# Tuning a minibinder against DivK

The target is the polar-differentiation response regulator DivK.

Target sequence: MVLDILIAEDEPAILESLEFILQRKGWSVAAVHDGEAALEALVRLQPRLLLLDIMLPRKNGMDVLKTIRAQPDLYQANVLVLTARGQRYDRKMASDLNADGFITKPYSNSEVIAEVSRLLSTPQIVAS

Starting binder: PPDKFLVIRLELEKPSAGKEAVLKLNINKVSPEEAMLYLGELFSKNLGNGIKEVKIDIPDEDFEEFSELFDFADYLLKLYQ

Predicted starting complex, target first:
């Protein structure tokens, strides 16, 4: 069974709400709470989408993105970045590291569902 | 517009003296998404007290907008039981 979504988020209320709304759409979802766990899970599970909170309190989220982009053999699928309002430096850095989408907190559930649907429904297709 | 409230109450196995497991949200100021986050936070703060049930009172005219809270509460109860 292929894992659809891995969520990397340390704030329990946010993580629980994201799991809830995404699982209800029929996607398989797994969760991790820090950057080291995220990297281990990415390698092991190869999710179709990583939903990554850059603004983790221990600053592990940006390191995850840097690591997978520096080592493409680890993970090459889609990355949807979750940022806080006013974090323009982190958003710019994630964009420079080719994050595939962005959601800014506070978000609507429909906004999250729409971005996840877009990224899972439109894979990076190699031009013929 | 007049203040309008949604009330969430956790029924606990061992209630803490002087603490309330009740959340009263002004829904003119709180979106359904924010209400879900507040419920999750209230739930997390009370995990050590044995959460048996979540009761949610939503004003009739706002019921459809906030009704997903009932499903989320059920999700949280199953997640931690």
């Amino acid at each position: 069974m292929v894992l659809d979504i891995l969520i990397a988020e340390d704030e329990p209320a946010i993580l629980e709400s994201l799991e809830f709304i995404l699982q209800r759409k029929g996607w398989s979802v797994a969760a991790v709470h820090d950057g080291e766990a995220a990297l281990e899970a990415l390698v092991r599970l190869q999710p179709r989408l990583l939903l990554l909170d850059i603004m983790l309190p221990r600053k592990n989220g940006m390191d995850v993105l840097k690591t997978i982009r520096a080592q493409p053999d680890l993970y090459q699928a889609n990355v949807l970045v979750l940022t806080a309002r006013g974090q323009r430096y982190d958003r710019k850095m994630a964009s420079d590291l080719n994050a595939d989408g962005f959601i800014t907190k506070p978000y609507s559930n429909s906004e999250v569902i729409a971005e996840v649907s877009r990224l899972l429904s439109t894979p990076q297709i190699v031009a013929s | 517009p007049p203040d309008k409230f949604l009330v969430i109450r956790l029924e606990l196995e061992k209630p803490s003296a002087g603490k309330e497991a009740v959340l009263k949200l002004n829904i003119n100021k709180v979106s359904p998404e924010e209400a879900m986050l507040y419920l999750g936070e209230l739930f997390s703060k009370n995990l050590g007290n044995g959460i048996k049930e979540v009761k949610i009172d939503i004003p009739d005219e706002d019921f459809e907008e906030f009704s997903e809270l009932f499903d989320f509460a059920d999700y949280l109860l199953k997640l931690y039981q």

All structures and binding outcomes here are computed predictions, and none comes from an experiment.

## The binder's second helix

Does isoleucine in place of the binder's Phe72 improve on the starting design?

No, predicted binding declines. Phe72 rests against the target's Glu16, Ser17 and Phe20, whereas the mutant cannot be placed reliably on DivK. A smaller, branched side chain probably cannot cover the surface that the ring does.

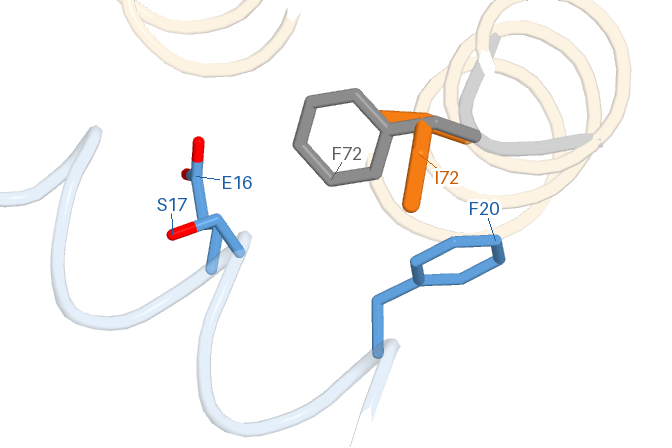
Isoleucine in place of Phe72, overlaid on the earlier pose, with the old side chain gray, the new one orange and the target's Glu16, Ser17 and Phe20 blue. Here and below, any dashes link polar atoms that lie close in one sampled model; the text counts only contacts that most of the models share.

Would I regret ordering phenylalanine in place of the binder's Leu76?

Probably, since modelled binding gets worse. Leu76 lies against the target's Glu16, and with phenylalanine the binding arrangement becomes uncertain. The rigid ring may be too bulky here.

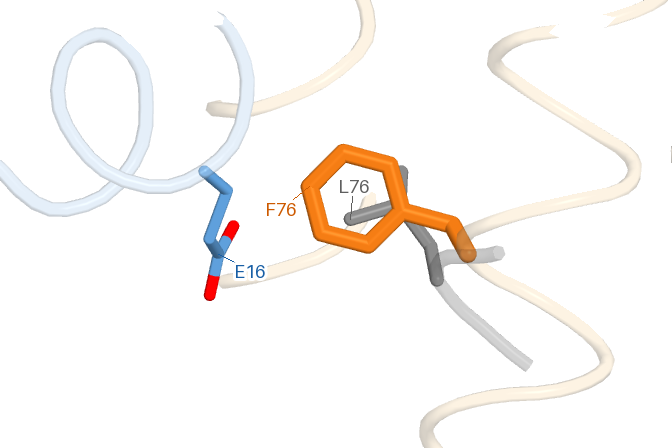
Phenylalanine in place of Leu76, with the target's Glu16.

Does glutamine in place of the binder's Glu68 strengthen or weaken the complex?

It is predicted to do neither. Glu68 touches the target's Phe20 and forms a salt bridge with Arg24, while neutral glutamine only grazes Phe20, Ile21, Arg24 and Asn109. That bridge seems dispensable, perhaps because the binder's Asp71 also pairs with Arg24. The starting design stays.

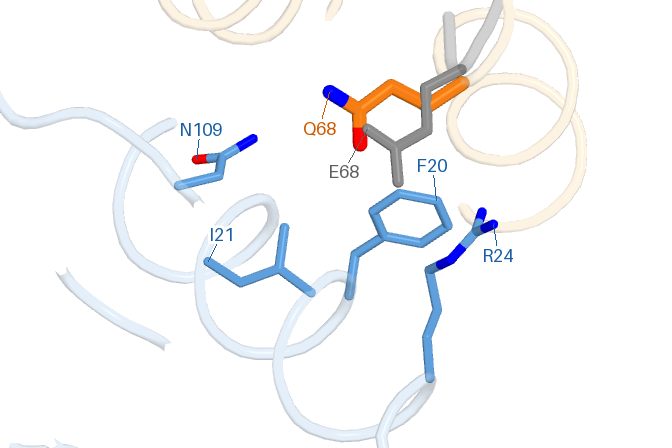
Glutamine in place of Glu68, with the target's Phe20, Ile21, Arg24 and Asn109.

## Around the target's Asn109 and Arg24

Suppose the binder had aspartate in place of Glu33. What would happen to binding?

It would likely improve. Glu33, on the first helix, meets the target's Ser108 and Asn109 and hydrogen-bonds to the Asn109 backbone. Aspartate keeps that bond and also bonds to the Asn109 side chain, suggesting that its shorter reach positions the same charge better. This mutant becomes the best design so far.

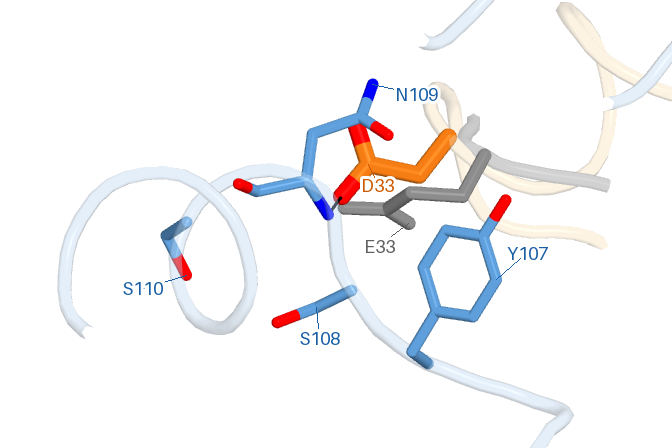
Aspartate in place of Glu33, with the target's Tyr107, Ser108, Asn109 and Ser110.

Compared with the best design so far, does lysine in place of the binder's Glu68 improve binding?

No, predicted binding falls sharply. Glutamate pairs with the target's Arg24 and touches Phe20, but lysine yields no dependable arrangement. Since neutral glutamine is tolerated, repulsion between lysine and Arg24 is a plausible cause.

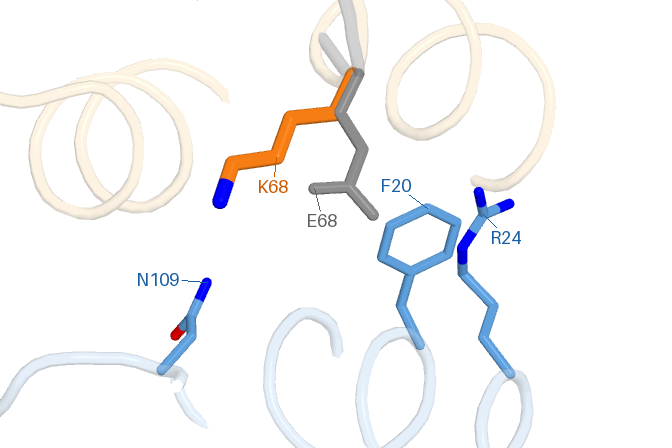
Lysine in place of Glu68, overlaid on the earlier pose, with the target's Phe20, Arg24 and Asn109.

## Along the target helix from Pro12 to Phe20

Is methionine in place of the binder's Leu76 a swap I would regret?

Not really, as computed binding is about the same. Both side chains lie against the target's Glu16, and flexible, nonpolar methionine apparently fills the same space. Leucine is retained.

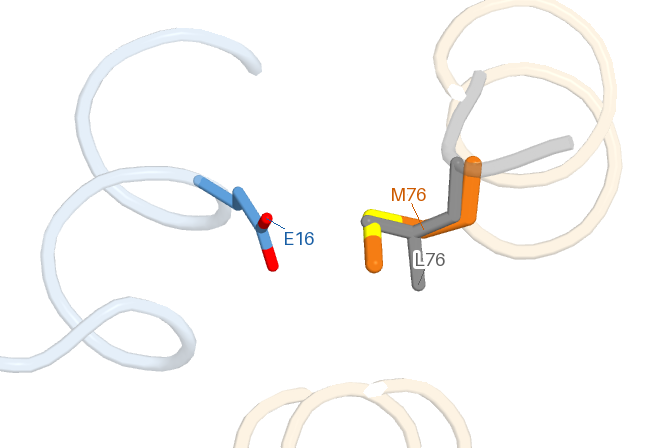
Methionine in place of Leu76, with the target's Glu16.

Is the complex stronger or weaker with tryptophan in place of the binder's Tyr80?

It is predicted to be weaker. Tyr80, at the end of the second helix, both hydrogen-bonds to the target's Glu16 and presses against it. Tryptophan keeps a hydrogen bond but loses the close fit, which may account for the decline.

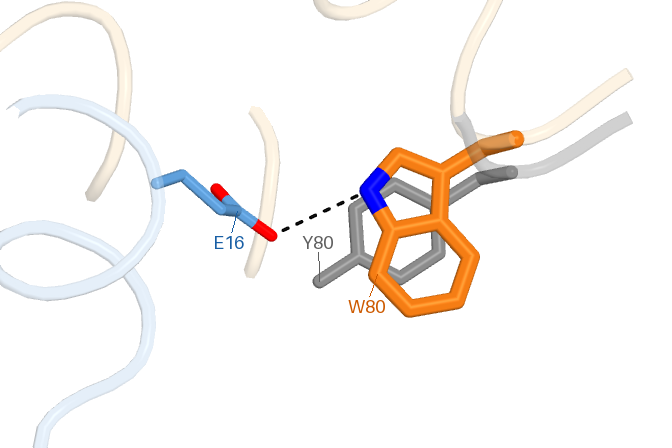
Tryptophan in place of Tyr80, with the target's Glu16.

What would happen with leucine in place of the binder's Ser44?

Binding would likely improve. From the first helix, serine hardly reaches the target's Pro12, while leucine settles against Pro12 and Ala13. The larger side chain probably buries this small nonpolar patch. Leu44 joins Asp33 in the best design so far.

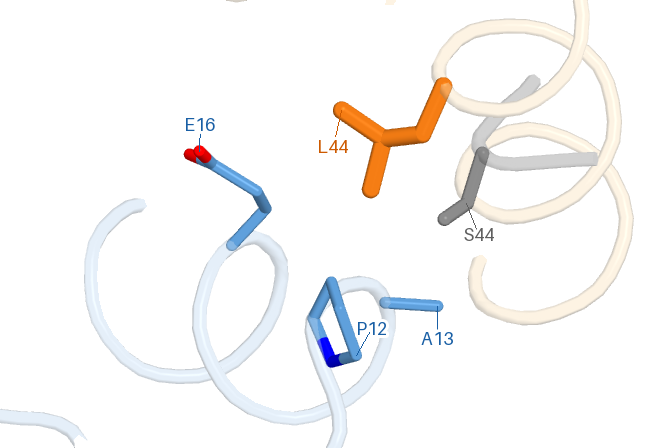
Leucine in place of Ser44, with the target's Pro12, Ala13 and Glu16.

Does histidine in place of the binder's Tyr75 improve on the best design so far?

No, modelled binding drops steeply. Tyr75, on the second helix, leans on the target's Phe20, and the mutant has no trustworthy placement. Histidine's smaller, more polar ring is probably a poor partner for phenylalanine.

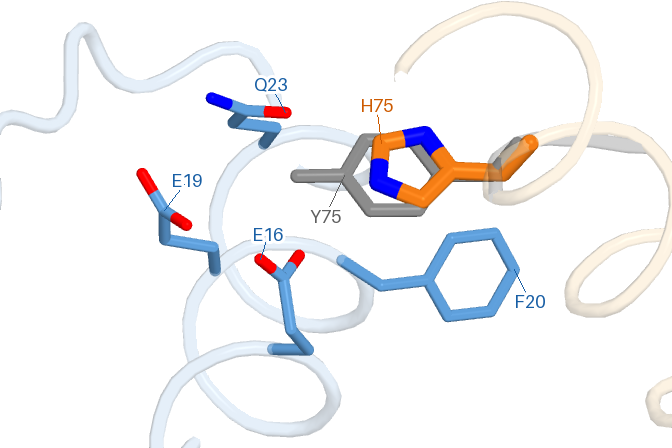
Histidine in place of Tyr75, with the target's Glu16, Glu19, Phe20 and Gln23.

Would I be sorry to order serine in place of the binder's Glu41?

Not really, since predicted binding holds level. Glu41, on the first helix, sits against the target's Ala13. Serine only brushes it, and the binder's Leu44 also loses its Ala13 contact, so covering that alanine seems to matter little. Glu41 stays.

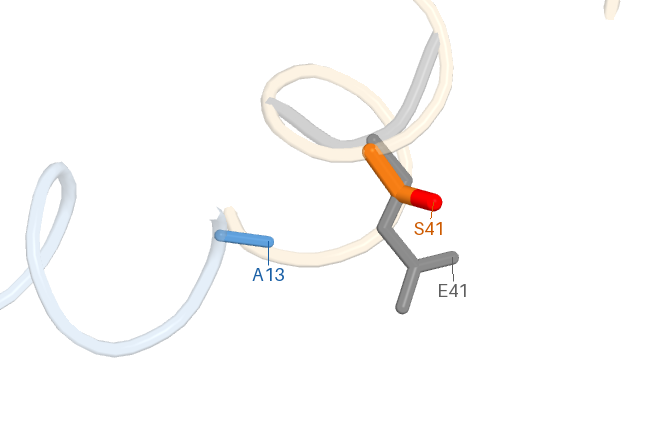
Serine in place of Glu41, with the target's Ala13.

## Polar partners at the target's Asn109, Glu16 and Glu19

Does glutamate in place of the binder's Asp33 strengthen or weaken the complex?

It weakens the modelled complex. The restored glutamate touches the target's Ser108 and Asn109 but lacks aspartate's hydrogen bonds. Elsewhere, the binder's Glu68 takes over from Asp71 in packing against the target's Arg24, and the binder's Leu44 slips off Ala13. The shorter acid again appears to fit better, and it is kept.

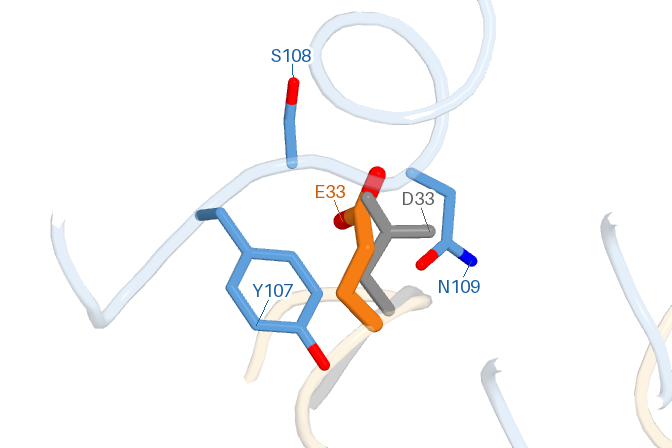
Glutamate in place of Asp33, with the target's Tyr107, Ser108 and Asn109.

Suppose lysine stood in place of the binder's Leu79. How would binding respond?

It is expected to improve greatly. Leucine, late in the second helix, scarcely meets the target's Glu16. Lysine lies along Glu16 and forms salt bridges with both Glu16 and Glu19, so matching this acidic patch with a positive charge probably drives the gain. Lys79 is carried forward.

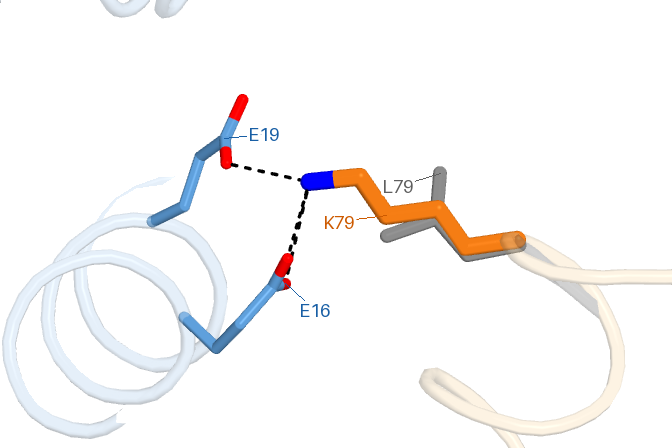
Lysine in place of Leu79, with the target's Glu16 and Glu19.

## Binder positions 63 and 15

Does lysine in place of the binder's Phe63 bind better than the best design so far?

No, predicted binding is on a par. Neither residue at this second-helix position keeps steady contact with DivK. The binder's Glu68 loses its contact with the target's Phe20 at no evident cost, and the swap is not kept.

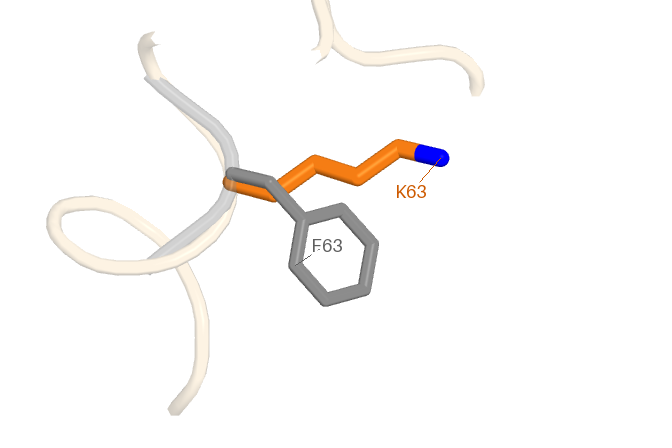
Lysine in place of Phe63, with no target residue near enough to draw.

Is serine in place of the binder's Pro15 something I would regret ordering?

Not really, as computed binding is essentially unchanged. Serine could loosen this loop, but neither residue makes lasting contact with the target. Proline remains.

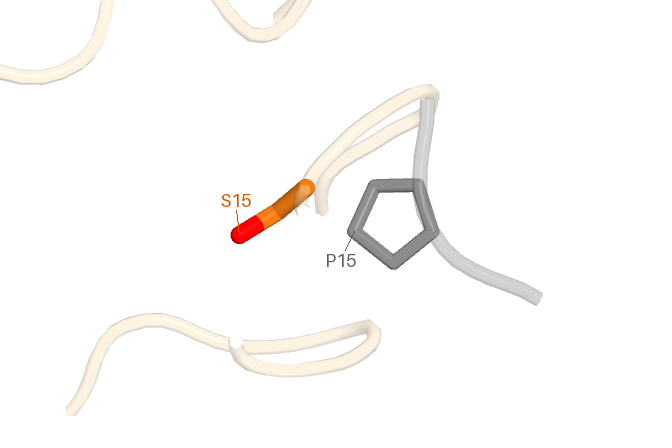
Serine in place of Pro15, with the old binder overlaid on the new pose and no target residue near enough to draw.

## Facing the target's Glu16

Does histidine in place of the binder's Leu76 tighten or loosen the complex?

It is predicted to loosen it considerably. Histidine lies against the target's Glu16 just as leucine does, so the contacts do not explain the loss. With methionine tolerated and phenylalanine disfavored, the site may prefer a nonpolar chain without a ring.

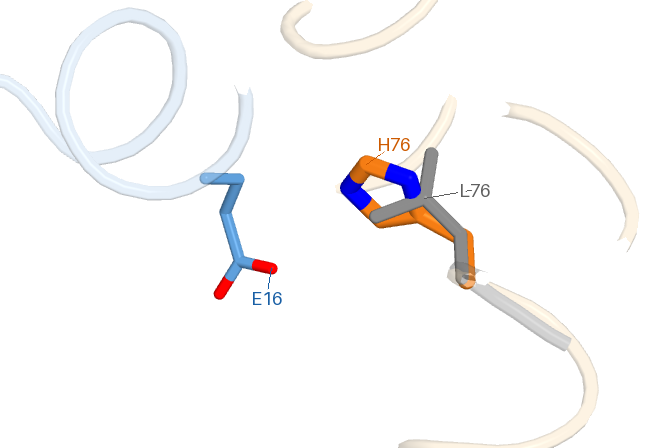
Histidine in place of Leu76, with the target's Glu16.

What would glutamine in place of the binder's Lys79 do to binding?

It would probably weaken it. The salt bridges to the target's Glu16 and Glu19 disappear, glutamine only skims Glu16, and the binder's Leu44 loses its own contact with Glu16. As with leucine, the missing charge is the likely reason, and Lys79 stays.

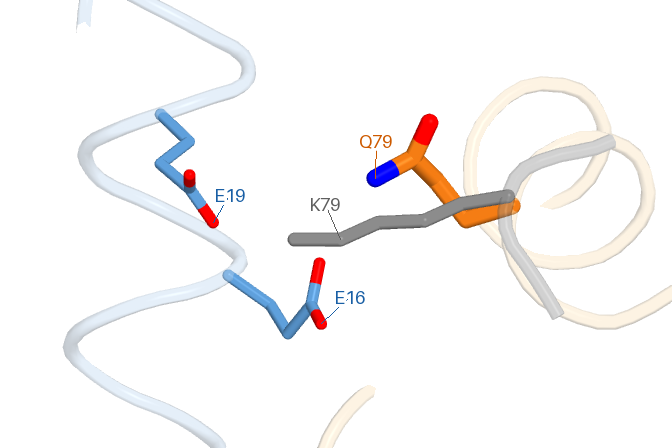
Glutamine in place of Lys79, with the target's Glu16 and Glu19.

## The whole interface

The best design overall has aspartate in place of Glu33, leucine in place of Ser44 and lysine in place of Leu79. Its predicted binding is far better than the starting design's, and its interface is modelled with confidence.

Final binder: PPDKFLVIRLELEKPSAGKEAVLKLNINKVSPDEAMLYLGELFLKNLGNGIKEVKIDIPDEDFEEFSELFDFADYLLKKYQ

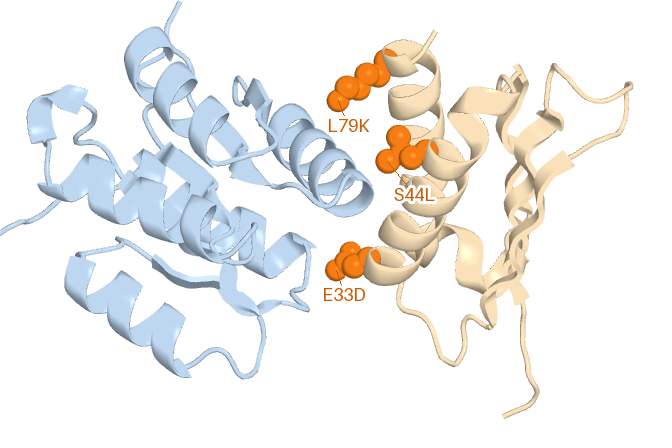
The final complex, with the target pale blue, the binder pale orange and the side chains that differ from the start as orange spheres.

The predictions favor a binder that covers DivK's Phe20 and the neighboring helix surface with aromatic and nonpolar side chains. On the binder, that means large rings at Phe72 and Tyr75, leucine or methionine at 76, tyrosine at 80, and leucine at 44 to reach the target's Pro12. The binder's Met36 and Leu37 also line this surface, though no mutant tests them.

Around that core, the predictions favor matched polar partners: a short acid at binder position 33 for the target's Asn109, and lysine at 79 for its Glu16 and Glu19. Facing the target's Arg24, beside the binder's untested Asp71, position 68 accepts glutamate or glutamine.

The swaps to avoid most, by prediction, are lysine at 68 and histidine at 75 or 76. Isoleucine at 72, phenylalanine at 76, tryptophan at 80, the longer acid at 33 and an uncharged residue at 79 are also disfavored.